Stepwise mutation of a minibinder against a Pseudovibrio DUF7878 domain-containing protein

Target, the DUF7878 domain-containing protein from Pseudovibrio: MTTLRFEFERETSNDRNADLSALITAEGHLTIFFENKIVFNEANVLLGEFAIYAEAWLRKADKDGLLPFRYSSMDYEEEVILQTIPKDGMLALRSPWFNAEHNRDVQILPEEFFVALKKFVNAYLAEVPELKRLCPVLSSDL

Starting minibinder: MKFLFIFTNQDTFEVIIRKVDSETDNVVEIIKKVVDGAKILAKGSQSVTFTDKDGDLWKATFVKYG

This is the structural model for those sequences.
């Protein structure tokens, strides 16, 4: 049983010849499960953008597991869509789009968040390898 | 003209993605307008390295899409 799980469904199909702008702005559905309950369930998420933020955090968090994650979408400037807040050796996962019932109760271990987010990035980049190839943040040449 | 910029802090790996409408295609001038106190350190074919007003080191990658 996984404490935290990211699932996605892409809405745009052909990425082989897409330019980087199209890959970053590709929309899809993002679902987040905490203890097998849905806490985040949103269409029209820029999945490529989210994957870039996720990978950047994963690279730094390997050395500092309590590093806060903060995702702000270019479509919602000045608004944090998903973040972690370090508290008592845990990460509190927060979003303005969480179900209100779950908003204060999603606490996870840093390693659980790392593993869940890495699984998402790996799965997303397996479906959209062009994003990894074309985006400097995702390449080894950062 | 329409650009998409990806700014990556080289020490923290903080990422900022911005859509920019510009009258010029000179990306150095665009960065100087968008980032207060930007000092350009290097320009490649697909990227620009610069410091912000606080001295933080950044890399800008850009795509023209309109």
């Amino acid at each position: 049983m996984t404490t935290l799980r990211f699932e996605f469904e892409r809405e745009t199909s052909n990425d082989r010849n897409a330019d980087l702008s199209a890959l970053i702005t590709a929309e899809g559905h993002l679902t987040i499960f905490f203890e097998n309950k849905i806490v985040f369930n949103e269409a029209n998420v820029l999945l490529g953008e989210f994957a870039i933020y996720a990978e950047a955090w994963l690279r730094k968090a390997d050395k500092d597991g309590l590093l806060p994650f903060r995702y702000s979408s270019m479509d919602y400037e000045e608004e944090v869509i998903l973040q972690t807040i370090p508290k008592d050796g845990m990460l509190a996962l927060r979003s303005p789009w969480f179900n209100a019932e779950h908003n204060r109760d999603v606490q996870i271990l840093p390693e659980e968040f790392f593993v869940a987010l890495k699984k998402f990035v790996n799965a997303y980049l397996a479906e959209v390898p062009e994003l990894k190839r074309l985006c400097p943040v995702l390449s080894s040449d950062l | 003209m329409k650009f998409l910029f990806i700014f990556t802090n080289q020490d923290t790996f903080e990422v900022i993605i911005r859509k920019v409408d510009s009258e010029t295609d000179n990306v150095v001038e665009i960065i100087k307008k968008v980032v207060d106190g930007a000092k350009i350190l290097a320009k490649g074919s697909q990227s620009v390295t610069f410091t912000d007003k606080d001295g933080d080191l950044w890399k800008a990658t850009f795509v023209k899409y309109g």

Every structure and outcome below is a computed prediction, and none was measured in the laboratory.

Step 1. The starting design served as the template for K19R. Binder K19, on the second strand, lay against target M74 and formed a salt bridge with the neighbouring D75. Predicted affinity was higher, and the mutant became the template. R19 kept the same partners, so the contacts alone did not explain the gain. Arginine's longer reach and broad guanidinium group may have offered a better geometry for pairing with the aspartate.

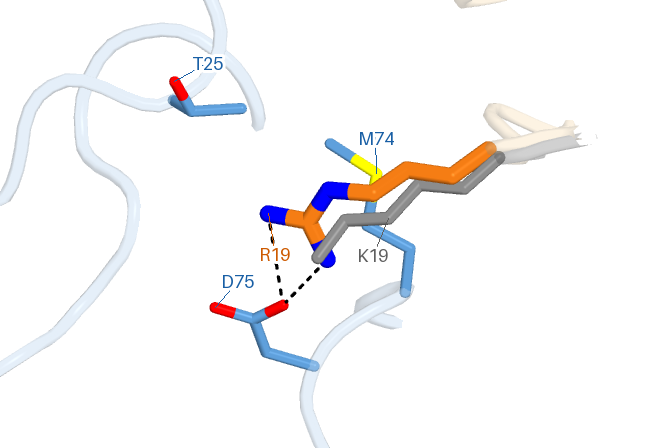
K19R near target T25, M74 and D75, with the old side chain in gray, the new one in orange and target residues in blue. Only one of the repeated predictions is pictured each time, with dashes for its possible hydrogen bonds; the discussion ignores those that don't recur across predictions.

Step 2. L4I changed a leucine on the binder's first strand that touched target S21, I24 and M74. The mutation was predicted to strengthen binding and was carried forward. I4 touched only target S21; elsewhere, binder V63 gained contact with S21 and binder I6 lost contact with target I24. The gain therefore did not seem to come from more extensive packing. Isoleucine branches at its beta carbon and favors strands, which may have helped the sheet sit against the target.

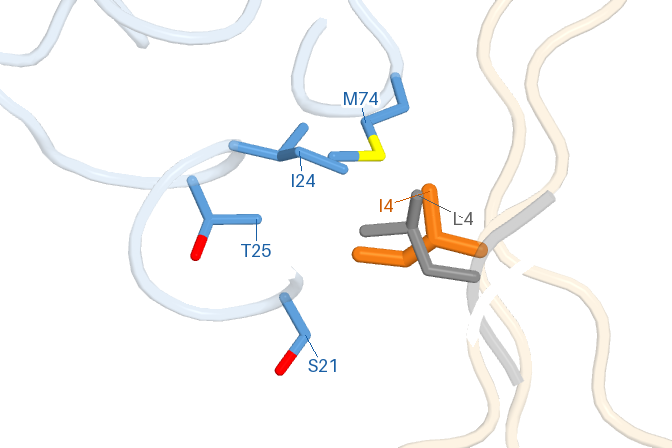
L4I with target S21, I24, T25 and M74.

Step 3. Binder R19, which rested on target M74 and paired with D75, was replaced in R19I. The result was a large predicted loss, and arginine stayed. I19 still touched target M74 and also reached S21, but the salt bridge was gone. New packing apparently could not make up for leaving the target's aspartate without its positive partner.

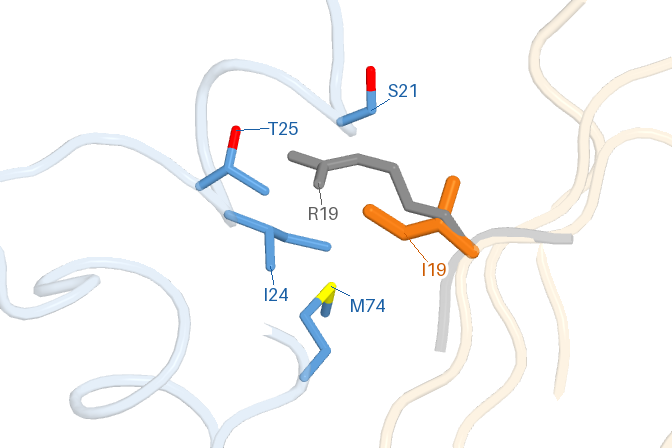
R19I with target S21, I24, T25 and M74, the old binder superimposed on the new pose.

Step 4. I4Y put an aromatic ring in place of the binder isoleucine that touched target S21. Predicted affinity was much lower, so the template kept I4. Y4 spread across target S21, I24, T25 and M74, while binder V63 lost its contact with S21. The ring was probably too bulky to let the neighbouring strands settle against this helix. Touching more of the target need not mean fitting it better.

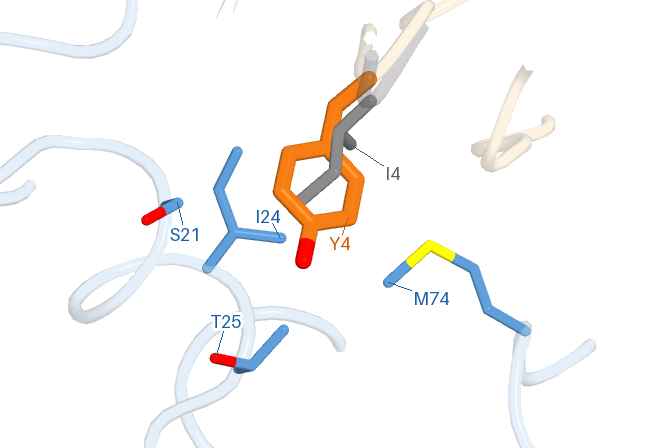
I4Y with target S21, I24, T25 and M74.

Step 5. R18L exchanged a charge for a hydrophobic side chain at a binder position that only grazed target M74. Predicted binding was essentially unchanged, and R18 was retained. L18 made the same marginal contact. Side chains alternate between the faces of a strand, so with positions 17 and 19 facing the target, position 18 probably pointed mostly away.

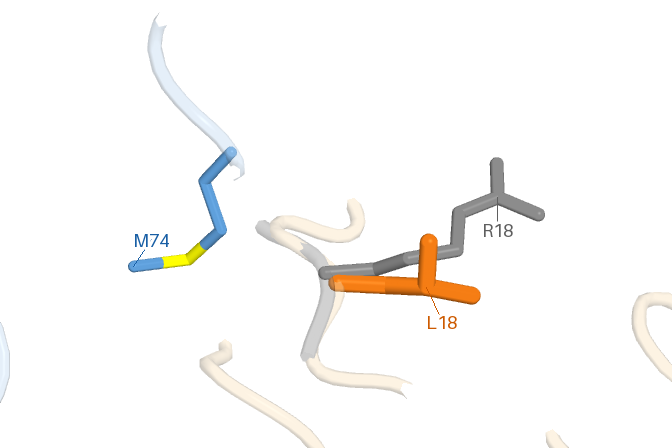
R18L with target M74.

Step 6. V63R placed arginine on the binder's fifth strand, where valine had nestled against target L20 and S21. This was predicted to diminish binding severely and was discarded. The mutant could not be placed on the target with confidence, leaving no new contacts to interpret. A long, charged side chain was plausibly a poor match for a close-fitting site beside a leucine.

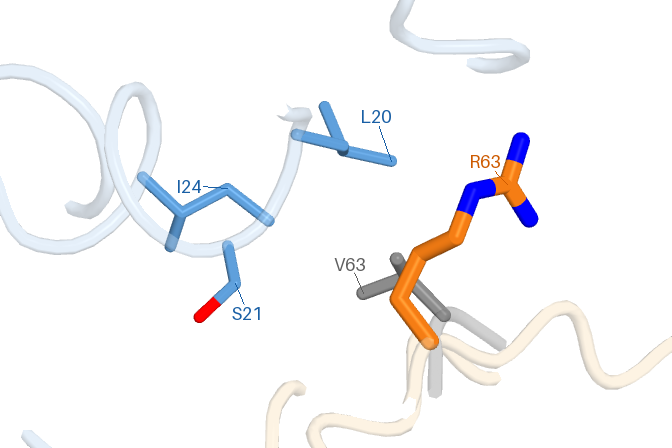
V63R with target L20, S21 and I24.

Step 7. Binder V15, in contact with the ring of target Y53, became tryptophan in V15W. A large predicted loss followed, and valine remained in the template. Here too, no reliable bound arrangement emerged. The likeliest reading was that the space between the second strand and the target helix could hold a valine but not a large indole ring.

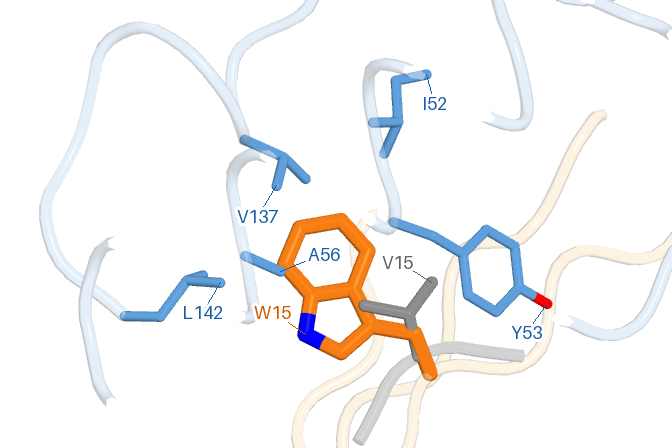
V15W with target I52, Y53, A56, V137 and L142.

Step 8. V63P returned to the binder valine that touched target L20 and S21. Predicted affinity was lower, and the mutation was not kept. P63 held both contacts, but the rest of the interface shifted. Binder I6 and I17 gained target I24, and binder V15 gained target A56, while binder F13 lost target A56 and R59, and binder Y65 lost target S21. Proline lacks a backbone NH and restricts the chain, so it may have distorted the strand and tilted the binder.

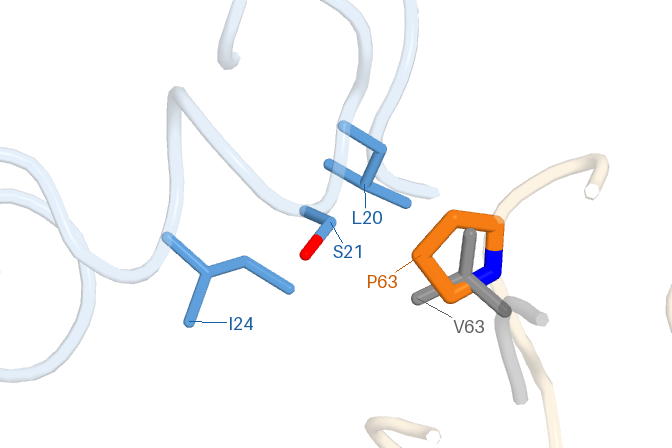
V63P with target L20, S21 and I24.

Step 9. F13E introduced an acid where the binder's phenylalanine lay against target A56, R59 and K60. It was predicted to weaken binding, so F13 stayed. E13 scarcely reached those residues. The backbone hydrogen bond between binder D11 and target K60 disappeared, as did the contacts of binder V15 with target Y53 and binder V63 with target L20, although binder I6 and V15 picked up target I24 and A56, respectively. Despite their positive charges, target R59 and K60 seemed better served by a ring lying along their hydrocarbon stems than by a carboxylate.

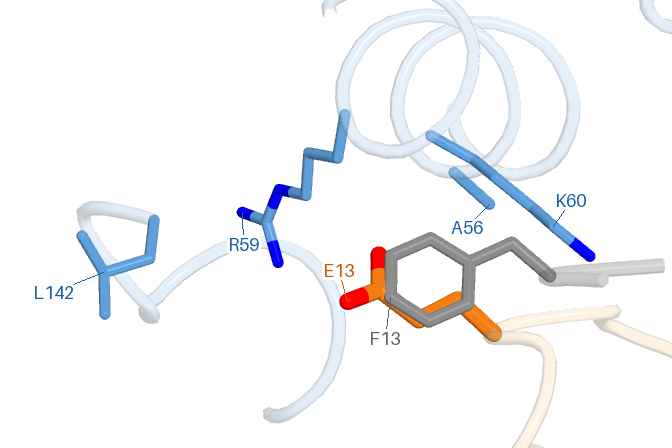
F13E with target A56, R59, K60 and L142.

Step 10. I4A trimmed the binder side chain next to target S21 to a methyl group. Predicted affinity fell sharply, and the template was left as it was. The model gave no trustworthy placement for this mutant. Alanine probably left too little hydrophobic bulk to support the interface or the sheet itself. Together with the tyrosine result, this suggested a narrow size range for position 4.

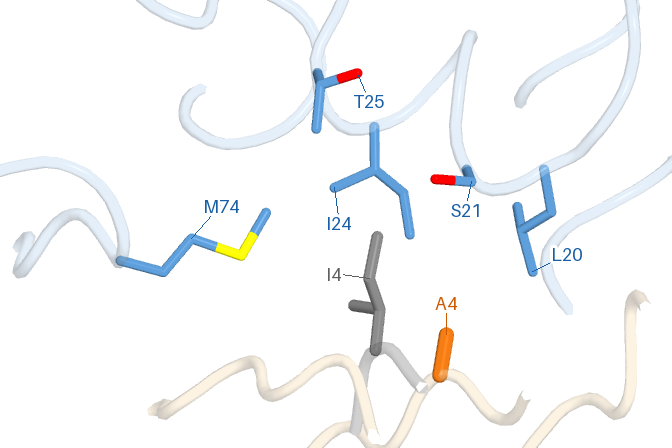
I4A with target L20, S21, I24, T25 and M74.

Step 11. I17T altered a second-strand binder residue that touched target E49, I52, Y53 and M74 and made a backbone hydrogen bond to Y53. The mutation was predicted to boost binding greatly and entered the template. T17 gave up the contact with target I52, kept the others along with the backbone bond, and added hydrogen bonds to target E49 and Y53. Threonine is beta-branched like isoleucine but carries a hydroxyl. It probably preserved the strand's shape while satisfying polar groups that had been facing plain hydrocarbon.

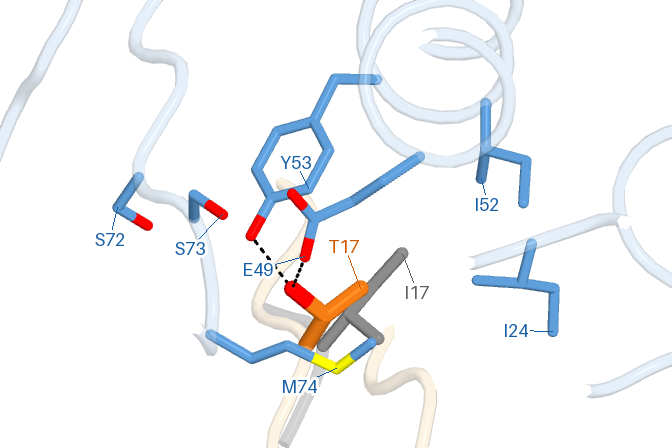
I17T with target I24, E49, I52, Y53, S72, S73 and M74.

Step 12. E14D shortened an acidic side chain on the binder's second strand that had no consistent contact with the target. The outcome was a predicted loss, and E14 was retained. D14 had no consistent contact either, so the interface offered no direct explanation. Aspartate is generally less comfortable in strands than glutamate and may have unsettled the segment carrying binder F13 and V15.

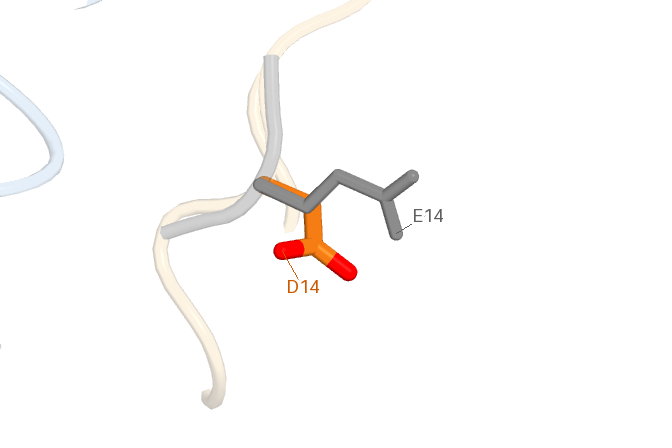
E14D, with no target residue close enough to be drawn.

Step 13. R18K swapped one basic residue for another at the binder position that brushed target M74. The prediction showed no appreciable change, and the template kept arginine. K18 remained at the fringe of that methionine. As with leucine, the side chain at this position appeared to matter little to the interface.

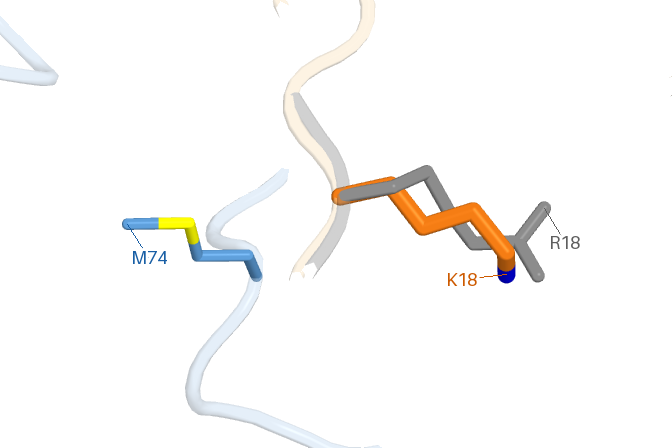
R18K with target M74.

Step 14. F13Y added a hydroxyl to the binder ring, which in the current template touched target A56, R59, K60 and L142. Predicted affinity stayed about level, and the mutation was not adopted. Y13 met the same residues. Set beside the loss with glutamate, this suggested that the ring did the useful work, while the hydroxyl was tolerated without adding anything.

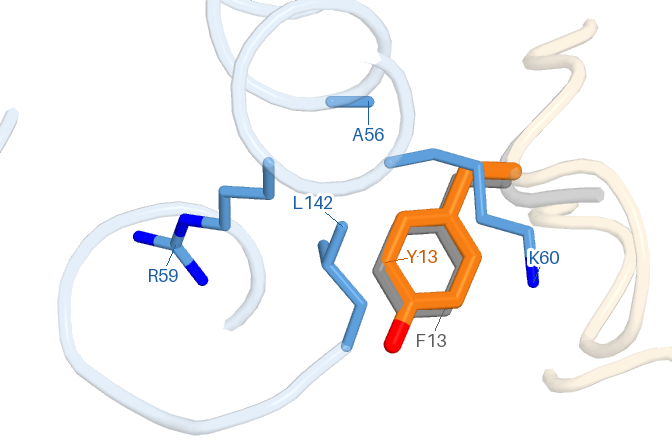
F13Y with target A56, R59, K60 and L142.

Step 15. T12S removed a methyl group from a binder loop residue that lightly skimmed target K60 and L67. The predicted effect was neutral, and T12 stayed. S12 made equally faint contact with both. At the rim of the interface, the methyl group presumably had little to contribute.

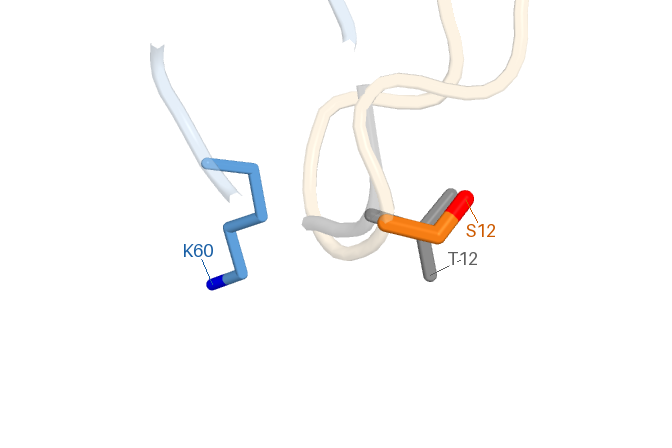
T12S with target K60.

Step 16. I4L restored the original leucine, now in a template containing T17, where binder I4 touched target S21 and M74. This was predicted to weaken binding, and isoleucine was kept. L4 reached target I24 as well, but binder T17 lost its contact with target M74. Leucine's different branching may have nudged that methionine or shifted the sheet. The result agreed with step 2, so the predicted preference for isoleucine held with either residue at position 17.

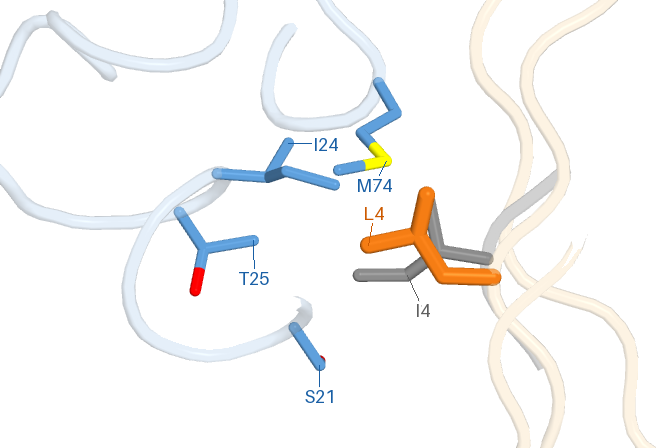
I4L with target S21, I24, T25 and M74.

Step 17. T8S took a methyl group from a threonine on the binder's first strand that only just reached target V137. Predicted affinity was far lower, and the mutation was dropped. S8 kept the faint contact, but binder D11 lost its backbone hydrogen bond to target K60 and binder F13 lost target A56, while binder I6 and V15 gained target I24 and A56, respectively. The effect thus looked indirect. The branched threonine may have braced the end of the strand and the following loop, positioning binder D11 and F13.

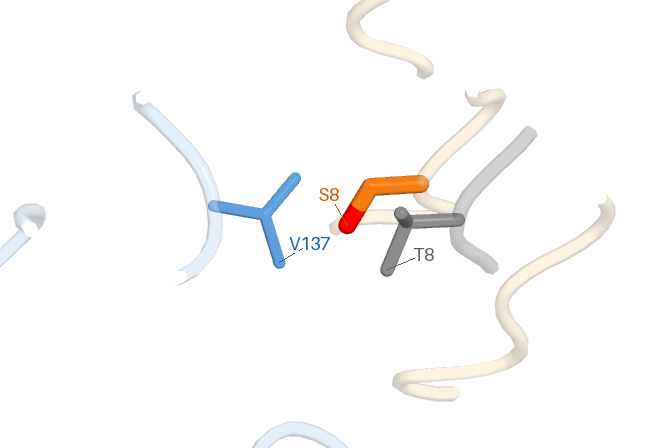
T8S with target V137.

Step 18. T17N put another polar residue in place of the binder threonine that hydrogen-bonded to target E49 and Y53 and touched M74. It was predicted to diminish binding strongly, so T17 stayed. N17 kept the packing contacts, the hydrogen bond to target E49 and the backbone bond to Y53, but lost the side-chain bond to Y53. Polarity alone was evidently not enough. Threonine probably suited the site because it combined a strand-favoring shape with a hydroxyl placed to serve both partners.

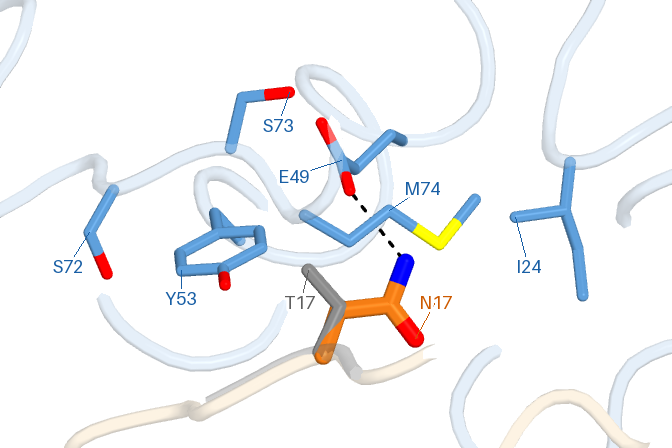
T17N with target I24, E49, Y53, S72, S73 and M74.

The best design carried L4I, I17T and K19R. Its predicted affinity was much higher than that of the starting design, and its interface was modelled with confidence.

Final minibinder: MKFIFIFTNQDTFEVITRRVDSETDNVVEIIKKVVDGAKILAKGSQSVTFTDKDGDLWKATFVKYG

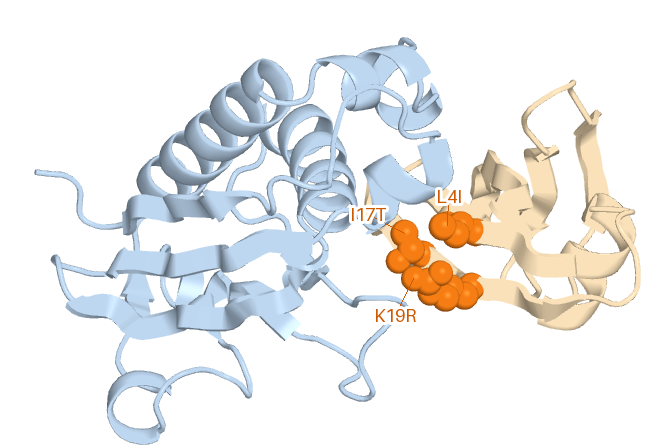
The final complex, with the target in pale blue, the binder in pale orange and the side chains that differ from the start as orange spheres.

Against this target, the predictions favored a sheet whose second strand supplied a distinct chemistry at each inward-facing position. Binder position 13 called for an aromatic ring, phenylalanine or tyrosine, against target A56, R59, K60 and L142. Position 15 did better with a compact valine than with tryptophan beside target Y53. Position 17, the source of the largest predicted gain, favored threonine for hydrogen bonding to both target E49 and Y53. Position 19 favored a positive charge, preferably arginine, lying over target M74 and pairing with D75.

Around target L20 and S21, the predictions favored modest, beta-branched hydrophobic residues: isoleucine at binder position 4 and valine at 63. Binder I6, D11, T61 and Y65 completed the modelled interface with target I52, K60, P136 and S21, respectively, but were never varied. Binder T8 and E14 were worth preserving despite little or no direct contact, whereas positions 12 and 18 tolerated the replacements tried.

The changes to avoid, by these predictions, were large rings at binder positions 4 and 15, alanine at 4, arginine or proline at 63, an acid at 13, asparagine at 17 and loss of the charge at 19. Throughout, a well-fitted side chain with the right polar partners was favored over one that simply touched more of the target.